# A nanobody against a BolA family transcriptional regulator

The surface this nanobody covers is mostly the greasy face of a helix, lined with leucine, isoleucine and methionine, beside a charged strand and the loop that follows it. It belongs to a BolA family transcriptional regulator from Alphaproteobacteria.

Target sequence: MYYNAKYILLQNIIHIMITLLAIETALRALNPTVLKVEDHSYKHANHYKGGDIGVTHIKISIRSDNFSTLTKIQIHQKIYQTLGDILKKGLHAIQIDVL

Starting nanobody: QVQLVESGGGLVQAGGSLRLSCAASGSTSNIYNYGWYRQAPGKQRDFLAVILRDGDPGYADSVKGRFTISRDNAKNTAYLQMNSLKVEDTAVYYCAAMLRLGSGELYWGQGTQVTVSS

The predicted pose of the binder on its target:
Amino acid sequence: MYYNAKYILLQNIIHIMITLLAIETALRALNPTVLKVEDHSYKHANHYKGGDIGVTHIKISIRSDNFSTLTKIQIHQKIYQTLGDILKKGLHAIQIDVL
Amino acid sequence: QVQLVESGGGLVQAGGSLRLSCAASGSTSNIYNYGWYRQAPGKQRDFLAVILRDGDPGYADSVKGRFTISRDNAKNTAYLQMNSLKVEDTAVYYCAAMLRLGSGELYWGQGTQVTVSS
Repeated sequence: MYYNAKYILLQNIIHIMITLLAIETALRALNPTVLKVEDHSYKHANHYKGGDIGVTHIKISIRSDNFSTLTKIQIHQKIYQTLGDILKKGLHAIQIDVL
Repeated sequence: QVQLVESGGGLVQAGGSLRLSCAASGSTSNIYNYGWYRQAPGKQRDFLAVILRDGDPGYADSVKGRFTISRDNAKNTAYLQMNSLKVEDTAVYYCAAMLRLGSGELYWGQGTQVTVSS
């Protein structure tokens, strides 16, 4: 298989789309009534050119009845636990907005 | 701001063909890419194909040579032509879209059922 710039771009886009799906799928385990996952990697422009082409920075907006007895710290911990191994695949930063 | 509606699913015999459509509405002028995914019963949703604004496609190995993604930007519609269908292609098929690379969220359609019988 020959490498070229277009092939690399397509594979990176495929990786981004698969990664966002994986994040959304994992968070569905929390039975959210509202779930929005936004890729904010572009806001760290210096990283676009250096090889951080995947999903590195996300914002999660989430509401769930499962949070009704939890503090904000406990909700954060639960989200990190739920994401699990996804956190090890290039994700540097997560902003959490509990609704 | 983008809504996606899939159509064209149904029952088809193995070896047959089916064409899926994904009609986008709302703030569609800046859709960077469309994608197709599928989810078989009891399985995770799987990536199948992506098409960029300029028409460049990419495919998962499992469907390369059998499936063709295309788009008509004037109609804000993406298509998935599926040929040589197999029973294992039975799944709910989902359209997805991104407005720009590395920004925002992945927008999803509600899915269309494809059932391939032997």

Numbering runs sequentially along each chain, without an antibody scheme. At the start, binder Y37, F47, V50, L52 and L106 help cover the target helix from L10 to L21, while the CDR3 loop reaches target K36, E38, D39 and Y42.

All structures and binding effects here are computed and would need experiments to confirm them. Each mutant carries swaps in the binder and is compared with the incumbent, the best design so far.

## G102D and L106I

When introduced into this binder, G102D and L106I impair predicted binding. In CDR3, G102 shares a backbone hydrogen bond with target Y42, and L106 rests on target M17 and L20. The mutant cannot be placed reliably, so its contacts are unknown. Lost flexibility or altered branching could be responsible.

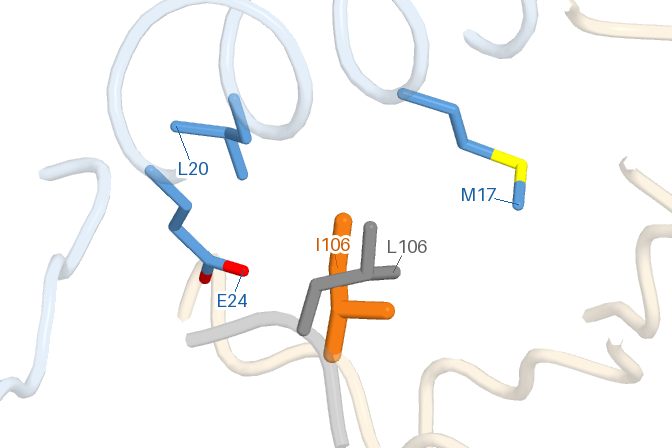
L106I near target M17, L20 and E24, with the old side chain gray, the new one orange and target residues blue. Throughout, dashed lines are the polar contacts of just the one model drawn; a bond that most other predictions lack is treated as absent in the text.

## V50M and S103N

Computed against the incumbent, V50M with S103N is negative for binding. V50 in CDR2 sits against target I14 and M17, and S103 in CDR3 against target Y42. No dependable complex emerges, perhaps because methionine is too long for valine's space.

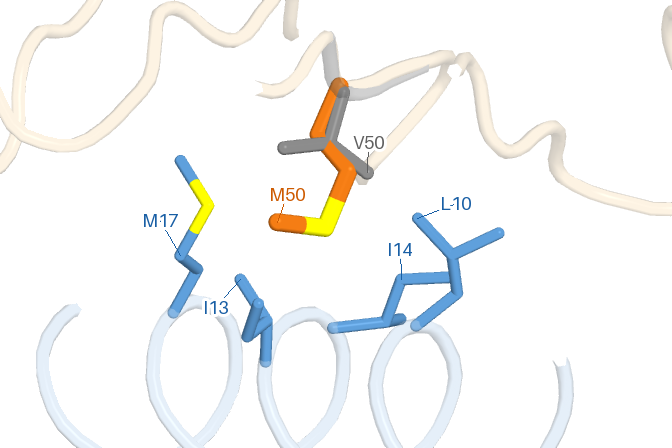
V50M laid onto the earlier pose, near target L10, I13, I14 and M17.

## P57R and L101N

P57R with L101N is likely neutral for binding, and neither is kept. Position 57 in CDR2 grazes target L10 either way. In CDR3, asparagine gives up leucine's contact with target I13, and binder Y37 also loses its hydrogen bond to target M17. Neither interaction seems decisive here.

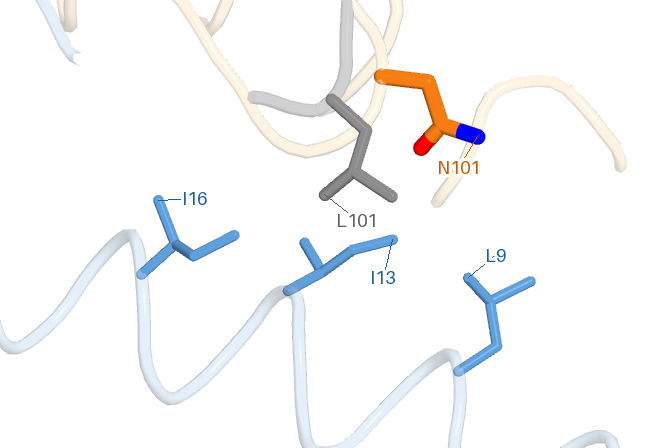
L101N near target L9, I13 and I16.

## L52Y and L106F

Here is the call for L52Y with L106F: predicted binding is down. L52 in CDR2 covers target L10 and I13, while L106 covers target M17 and L20. Aromatic rings remain hydrophobic but may be too bulky, though the mutant's placement is too uncertain to tell.

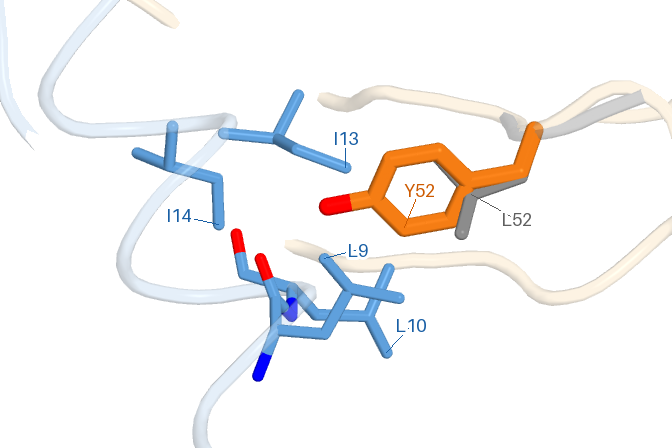
L52Y laid onto the earlier pose, near target L9, L10, I13 and I14.

## D56I, S103P and L106V

Introducing D56I, S103P and L106V is expected to impair binding. Isoleucine cannot keep the salt bridge from D56 in CDR2 to target K6. Proline restricts the loop beside target Y42, and valine has less reach toward target M17 and L20. Without a trustworthy structure, each remains a suspect.

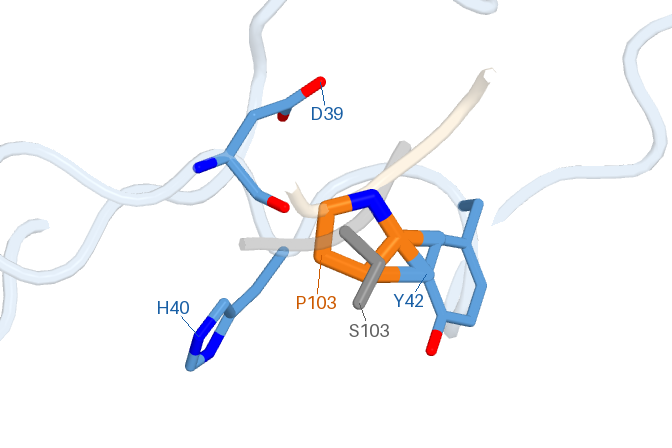
S103P near target D39, H40 and Y42.

## N33K, G35S and S103G

Against the incumbent, N33K, G35S and S103G compute as negative for binding. In CDR1, N33 and G35 both brush target M17, so larger polar groups might crowd the helix. Glycine removes the serine side chain beside target Y42. The new arrangement is unresolved.

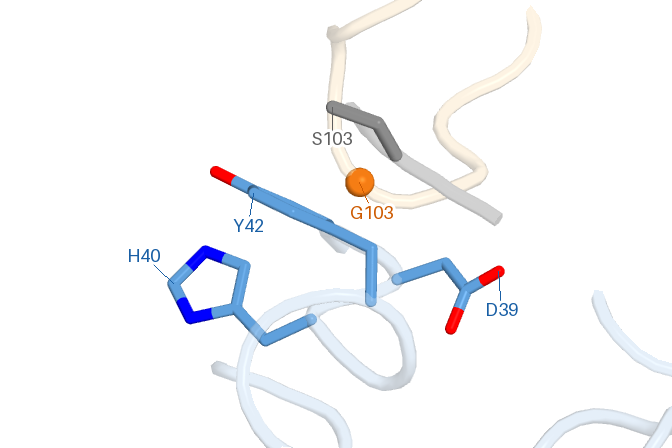
S103G laid onto the earlier pose, near target D39, H40 and Y42.

## L101F, S103F and L106K

Together, L101F, S103F and L106K are likely detrimental to binding. Rings replace residues touching target I13 and Y42, and no convincing pose results. One plausible cost is lysine's charge where leucine meets target M17 and L20, since burying a charge strips it of water.

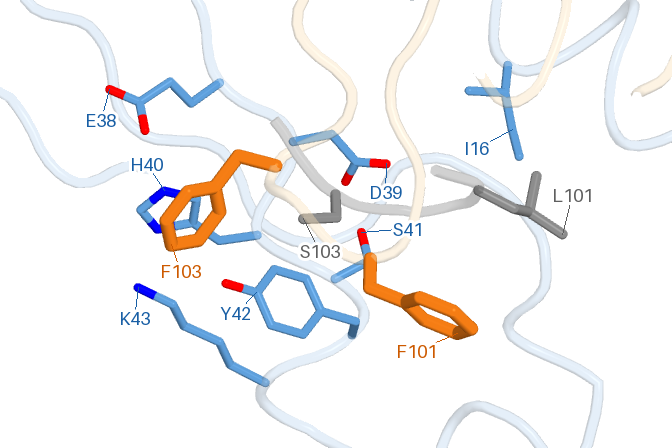
S103F and L101F laid onto the earlier pose, near target I16, D39, H40 and Y42.

## V50I and G104L

For V50I with G104L, the call is that predicted binding falls. Isoleucine adds bulk beside target I14 and M17. Leucine adds a large side chain where G104 bonds to target D39, backbone to backbone. Either could obstruct a close approach, but the new contacts cannot be established.

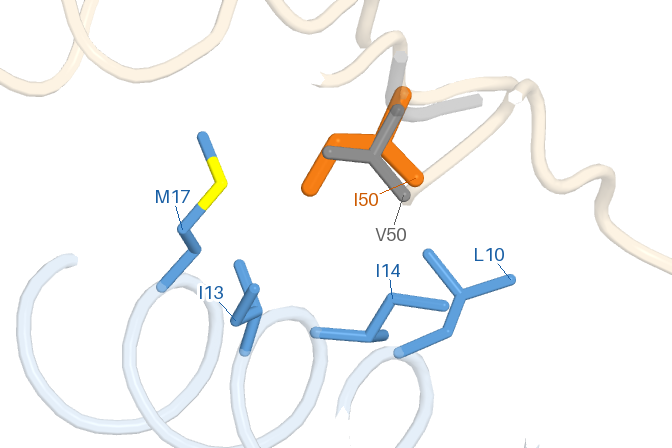
V50I near target L10, I13, I14 and M17.

## P57Y, R100Y and G102Y

In this binder, P57Y, R100Y and G102Y weaken modelled binding. P57 only skims target L10, as R100 in CDR3 does target Y42, while G102 bonds to the Y42 backbone. The tyrosines yield no settled complex, possibly because the loops cannot accommodate them.

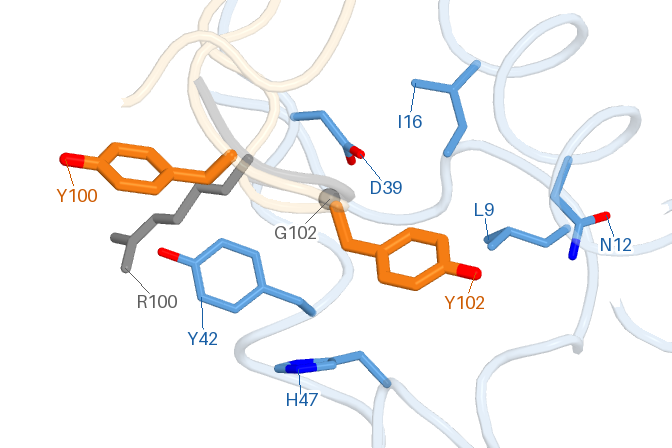
G102Y and R100Y near target N12, I16, D39 and Y42.

## L101S, G104K and L106M

The computed outcome for L101S, G104K and L106M is negative for binding. These CDR3 swaps alter residues that meet target I13, the D39 backbone, and M17 and L20, respectively. The mutant's position is uncertain, so the contacts cannot identify a cause.

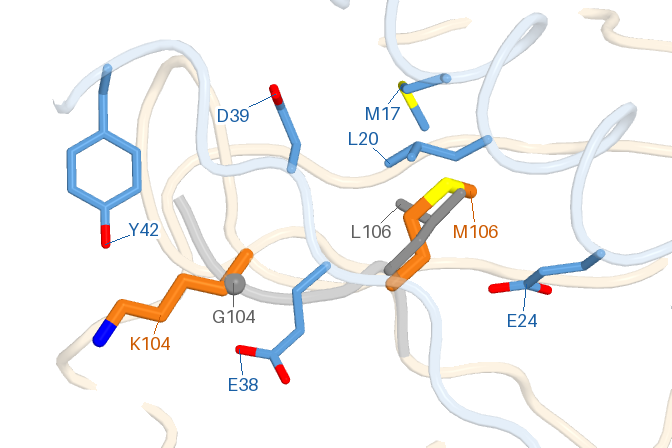
G104K and L106M near target M17, L20, E38 and D39.

## N33D and G104A

N33D with G104A is likely a large benefit to binding, and this mutant becomes the incumbent. D33 only brushes target I13, and A104 keeps the backbone bond to target D39. Elsewhere, binder M98 gains contact with target I13, while binder G102 and S103 gain hydrogen bonds to target Y42 and E38, respectively. Alanine may steady the loop without crowding it, but the two swaps cannot be credited separately.

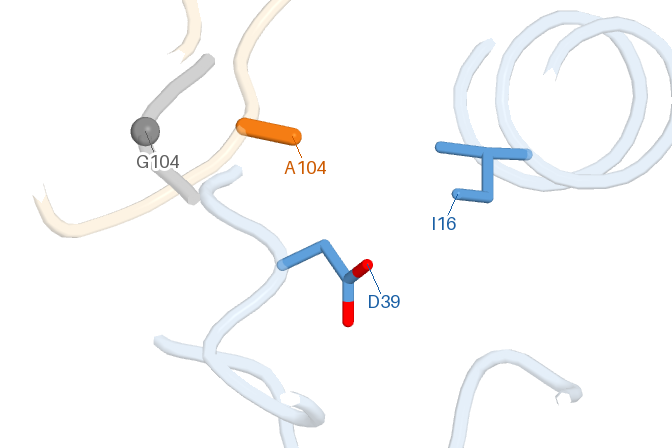
G104A near target I16 and D39.

## S103D and Y107W

Here is the call for S103D with Y107W: predicted binding is sharply down. S103 now hydrogen-bonds to target E38 and touches target H40, whereas Y107 in CDR3 hardly reaches target K36. Aspartate may be repelled by the acidic target E38 and D39, although no reliable structure shows this.

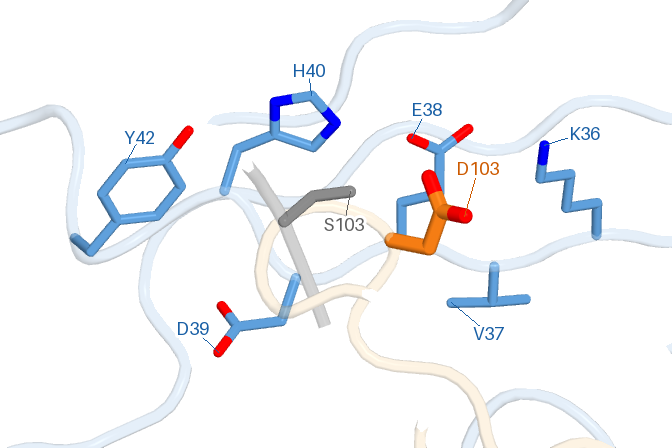
S103D laid onto the earlier pose, near target E38, D39, H40 and Y42.

## E105R and L106N

When introduced together, E105R and L106N greatly impair predicted binding. E105 in CDR3 forms a salt bridge with target K36, which arginine cannot do. Asparagine offers a polar amide to the greasy target M17 and L20. Either might hurt, and the mutant finds no clear seat.

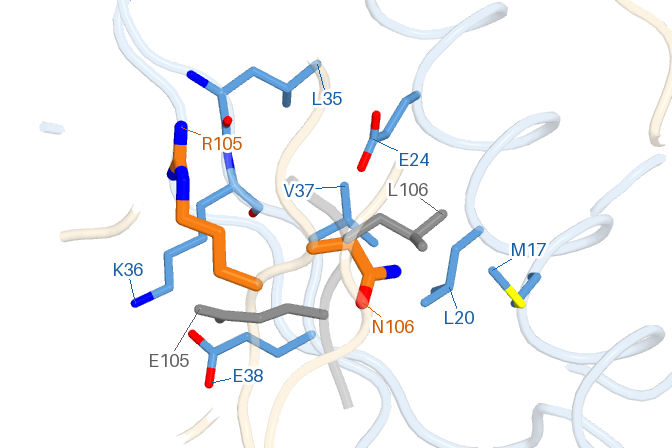
L106N and E105R laid onto the earlier pose, near target M17, L20, K36 and E38.

## V50T and L52H

Computed against the incumbent, V50T with L52H is strongly negative for binding. T50 keeps target I14 but loses M17, and H52 keeps target L9 and I13 but loses L10. Both swaps bring polar atoms to a hydrophobic face, suggesting that this part of CDR2 needs nonpolar coverage.

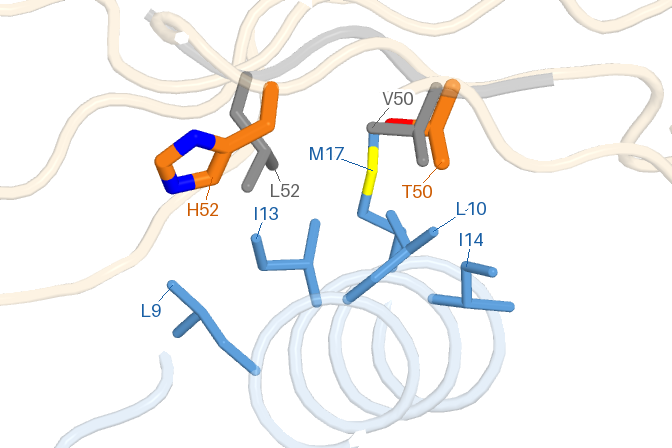
V50T and L52H near target L9, L10, I13, I14 and M17.

## M98L and S103G

M98L with S103G is likely beneficial for binding, and both are carried forward. In CDR3, L98 touches target I13, I16 and M17 more lightly than methionine does. G103 gives up the hydrogen bond to target E38, while the backbone of binder G102 gains one to target H40. Glycine may let the loop settle differently, but the contacts explain the gain poorly, and S103G also appears in an earlier losing mutant.

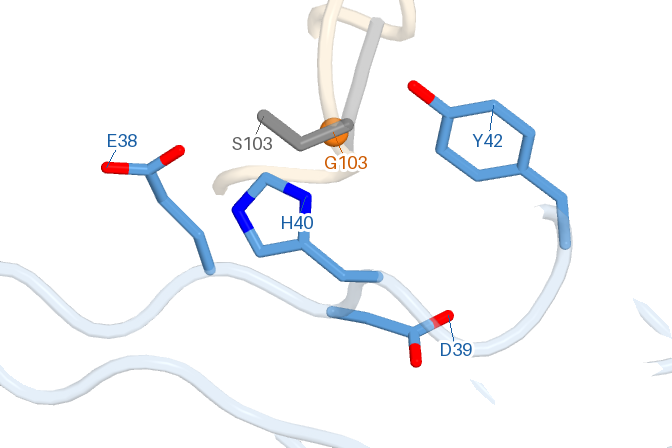
S103G near target E38, D39, H40 and Y42.

## G58N and G103P

The call for G58N with G103P is that expected binding drops. Both make firmer contact than the glycines: N58 in CDR2 with target L10 and I14, and P103 with target H40 and Y42. However, target M17 loses its hydrogen bond with binder Y37 and its packing with V50, and the bond from binder G102 to target H40 disappears. Local gains may thus disturb the wider fit.

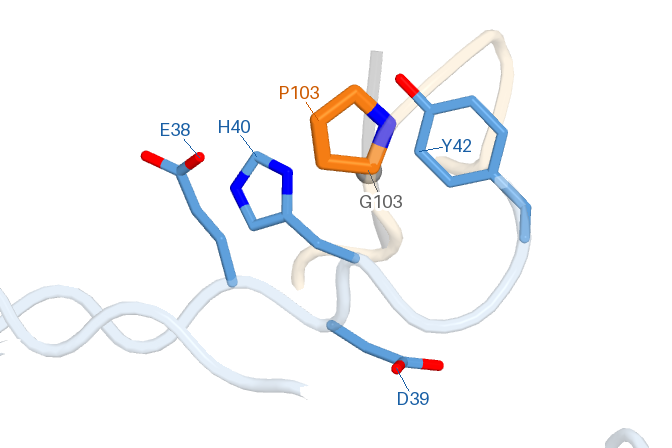
G103P near target E38, D39, H40 and Y42.

## L101R and E105R

Introducing L101R and E105R has essentially no effect on predicted binding, so the incumbent stays. Position 101 makes no lasting contact either way. R105 trades the salt bridge to target K36 for a like-charge pairing, but removes a negative charge beside target E38. These effects may cancel, which hints that L106N is the costly swap in the earlier E105R mutant.

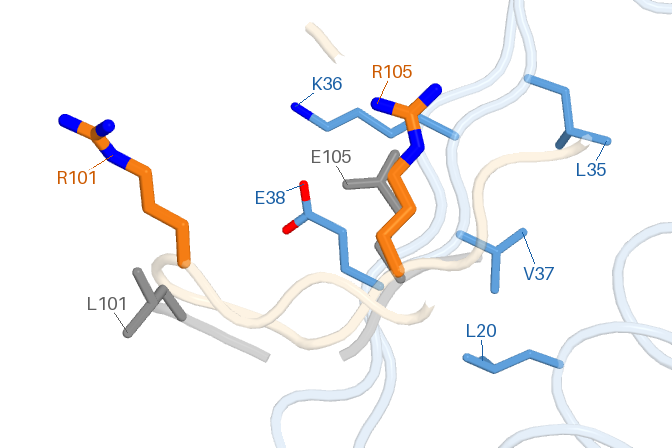
E105R and L101R with target K36, V37 and E38.

## Y32D, P57A and E105R

Y32D, P57A and E105R compute as positive for binding, making a new incumbent. Position 32 in CDR1 has no persistent contact before or after, and position 57 still grazes target L10. R105 lies against target K36, without glutamate's salt bridge or its packing on target E38. Binder L52 loses target I13, and binder G102 its bond to target H40. These contacts do not explain the improvement.

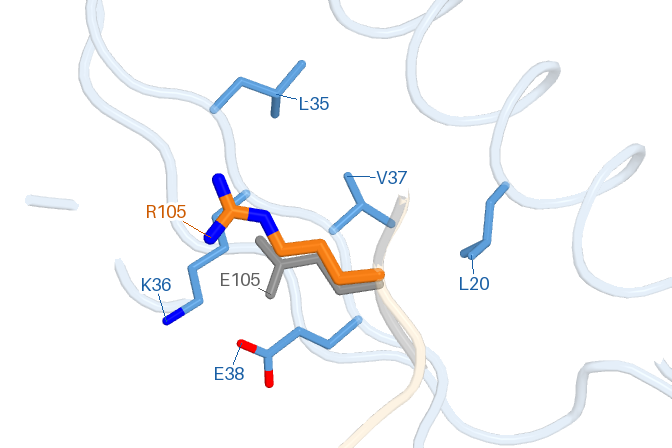
E105R near target K36, V37 and E38.

## V50F, L98F and L106M

Relative to the incumbent, V50F, L98F and L106M are likely very detrimental to binding. The existing residues together cover target I13, I14, I16, M17 and L20. Their replacements are still hydrophobic, yet give no credible complex, which suggests that size and shape matter too.

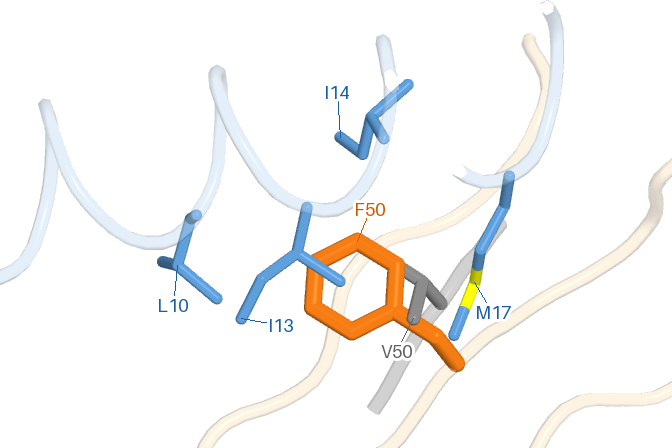
V50F near target L10, I13, I14 and M17.

## What this target wants from a binder

The best design combines Y32D, N33D, P57A, M98L, S103G, G104A and E105R. It is predicted to bind far better than the start, with a confidently modelled interface.

Final nanobody: QVQLVESGGGLVQAGGSLRLSCAASGSTSNIDDYGWYRQAPGKQRDFLAVILRDGDAGYADSVKGRFTISRDNAKNTAYLQMNSLKVEDTAVYYCAALLRLGGARLYWGQGTQVTVSS

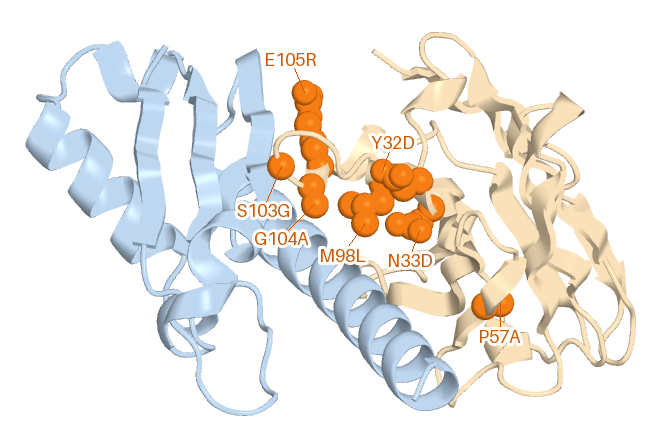
The whole final complex, with the target pale blue, the binder pale orange and side chains that differ from the start as orange spheres.

The predictions favor moderately sized aliphatic side chains along the target helix: binder V50 on target I14 and M17, L52 on target L9 and L10, L98 on target I13 and I16, and L106 on target M17 and L20. Every mutant altering 50, 52 or 106 fares worse, though always with accompanying swaps.

The binder's framework, never varied, extends this surface. F47 covers target I14 and I18, while Y37, R45 and W108 meet target L21. Y37 and W108 also hydrogen-bond to the target's M17 backbone and E24, respectively. From the loops, binder D33 and R100 touch target I13.

At the edges, the favored design has acidic D54 and D56 beside target K6, glycine at 103, and a small alanine at 104 whose backbone pairs with target D39. Position 105 tolerates either charge, and the leucine at 101 appears dispensable. The predictions argue against aromatic or polar replacements at 50, 52 and 106, large residues at 102 and 104, and proline or aspartate at 103.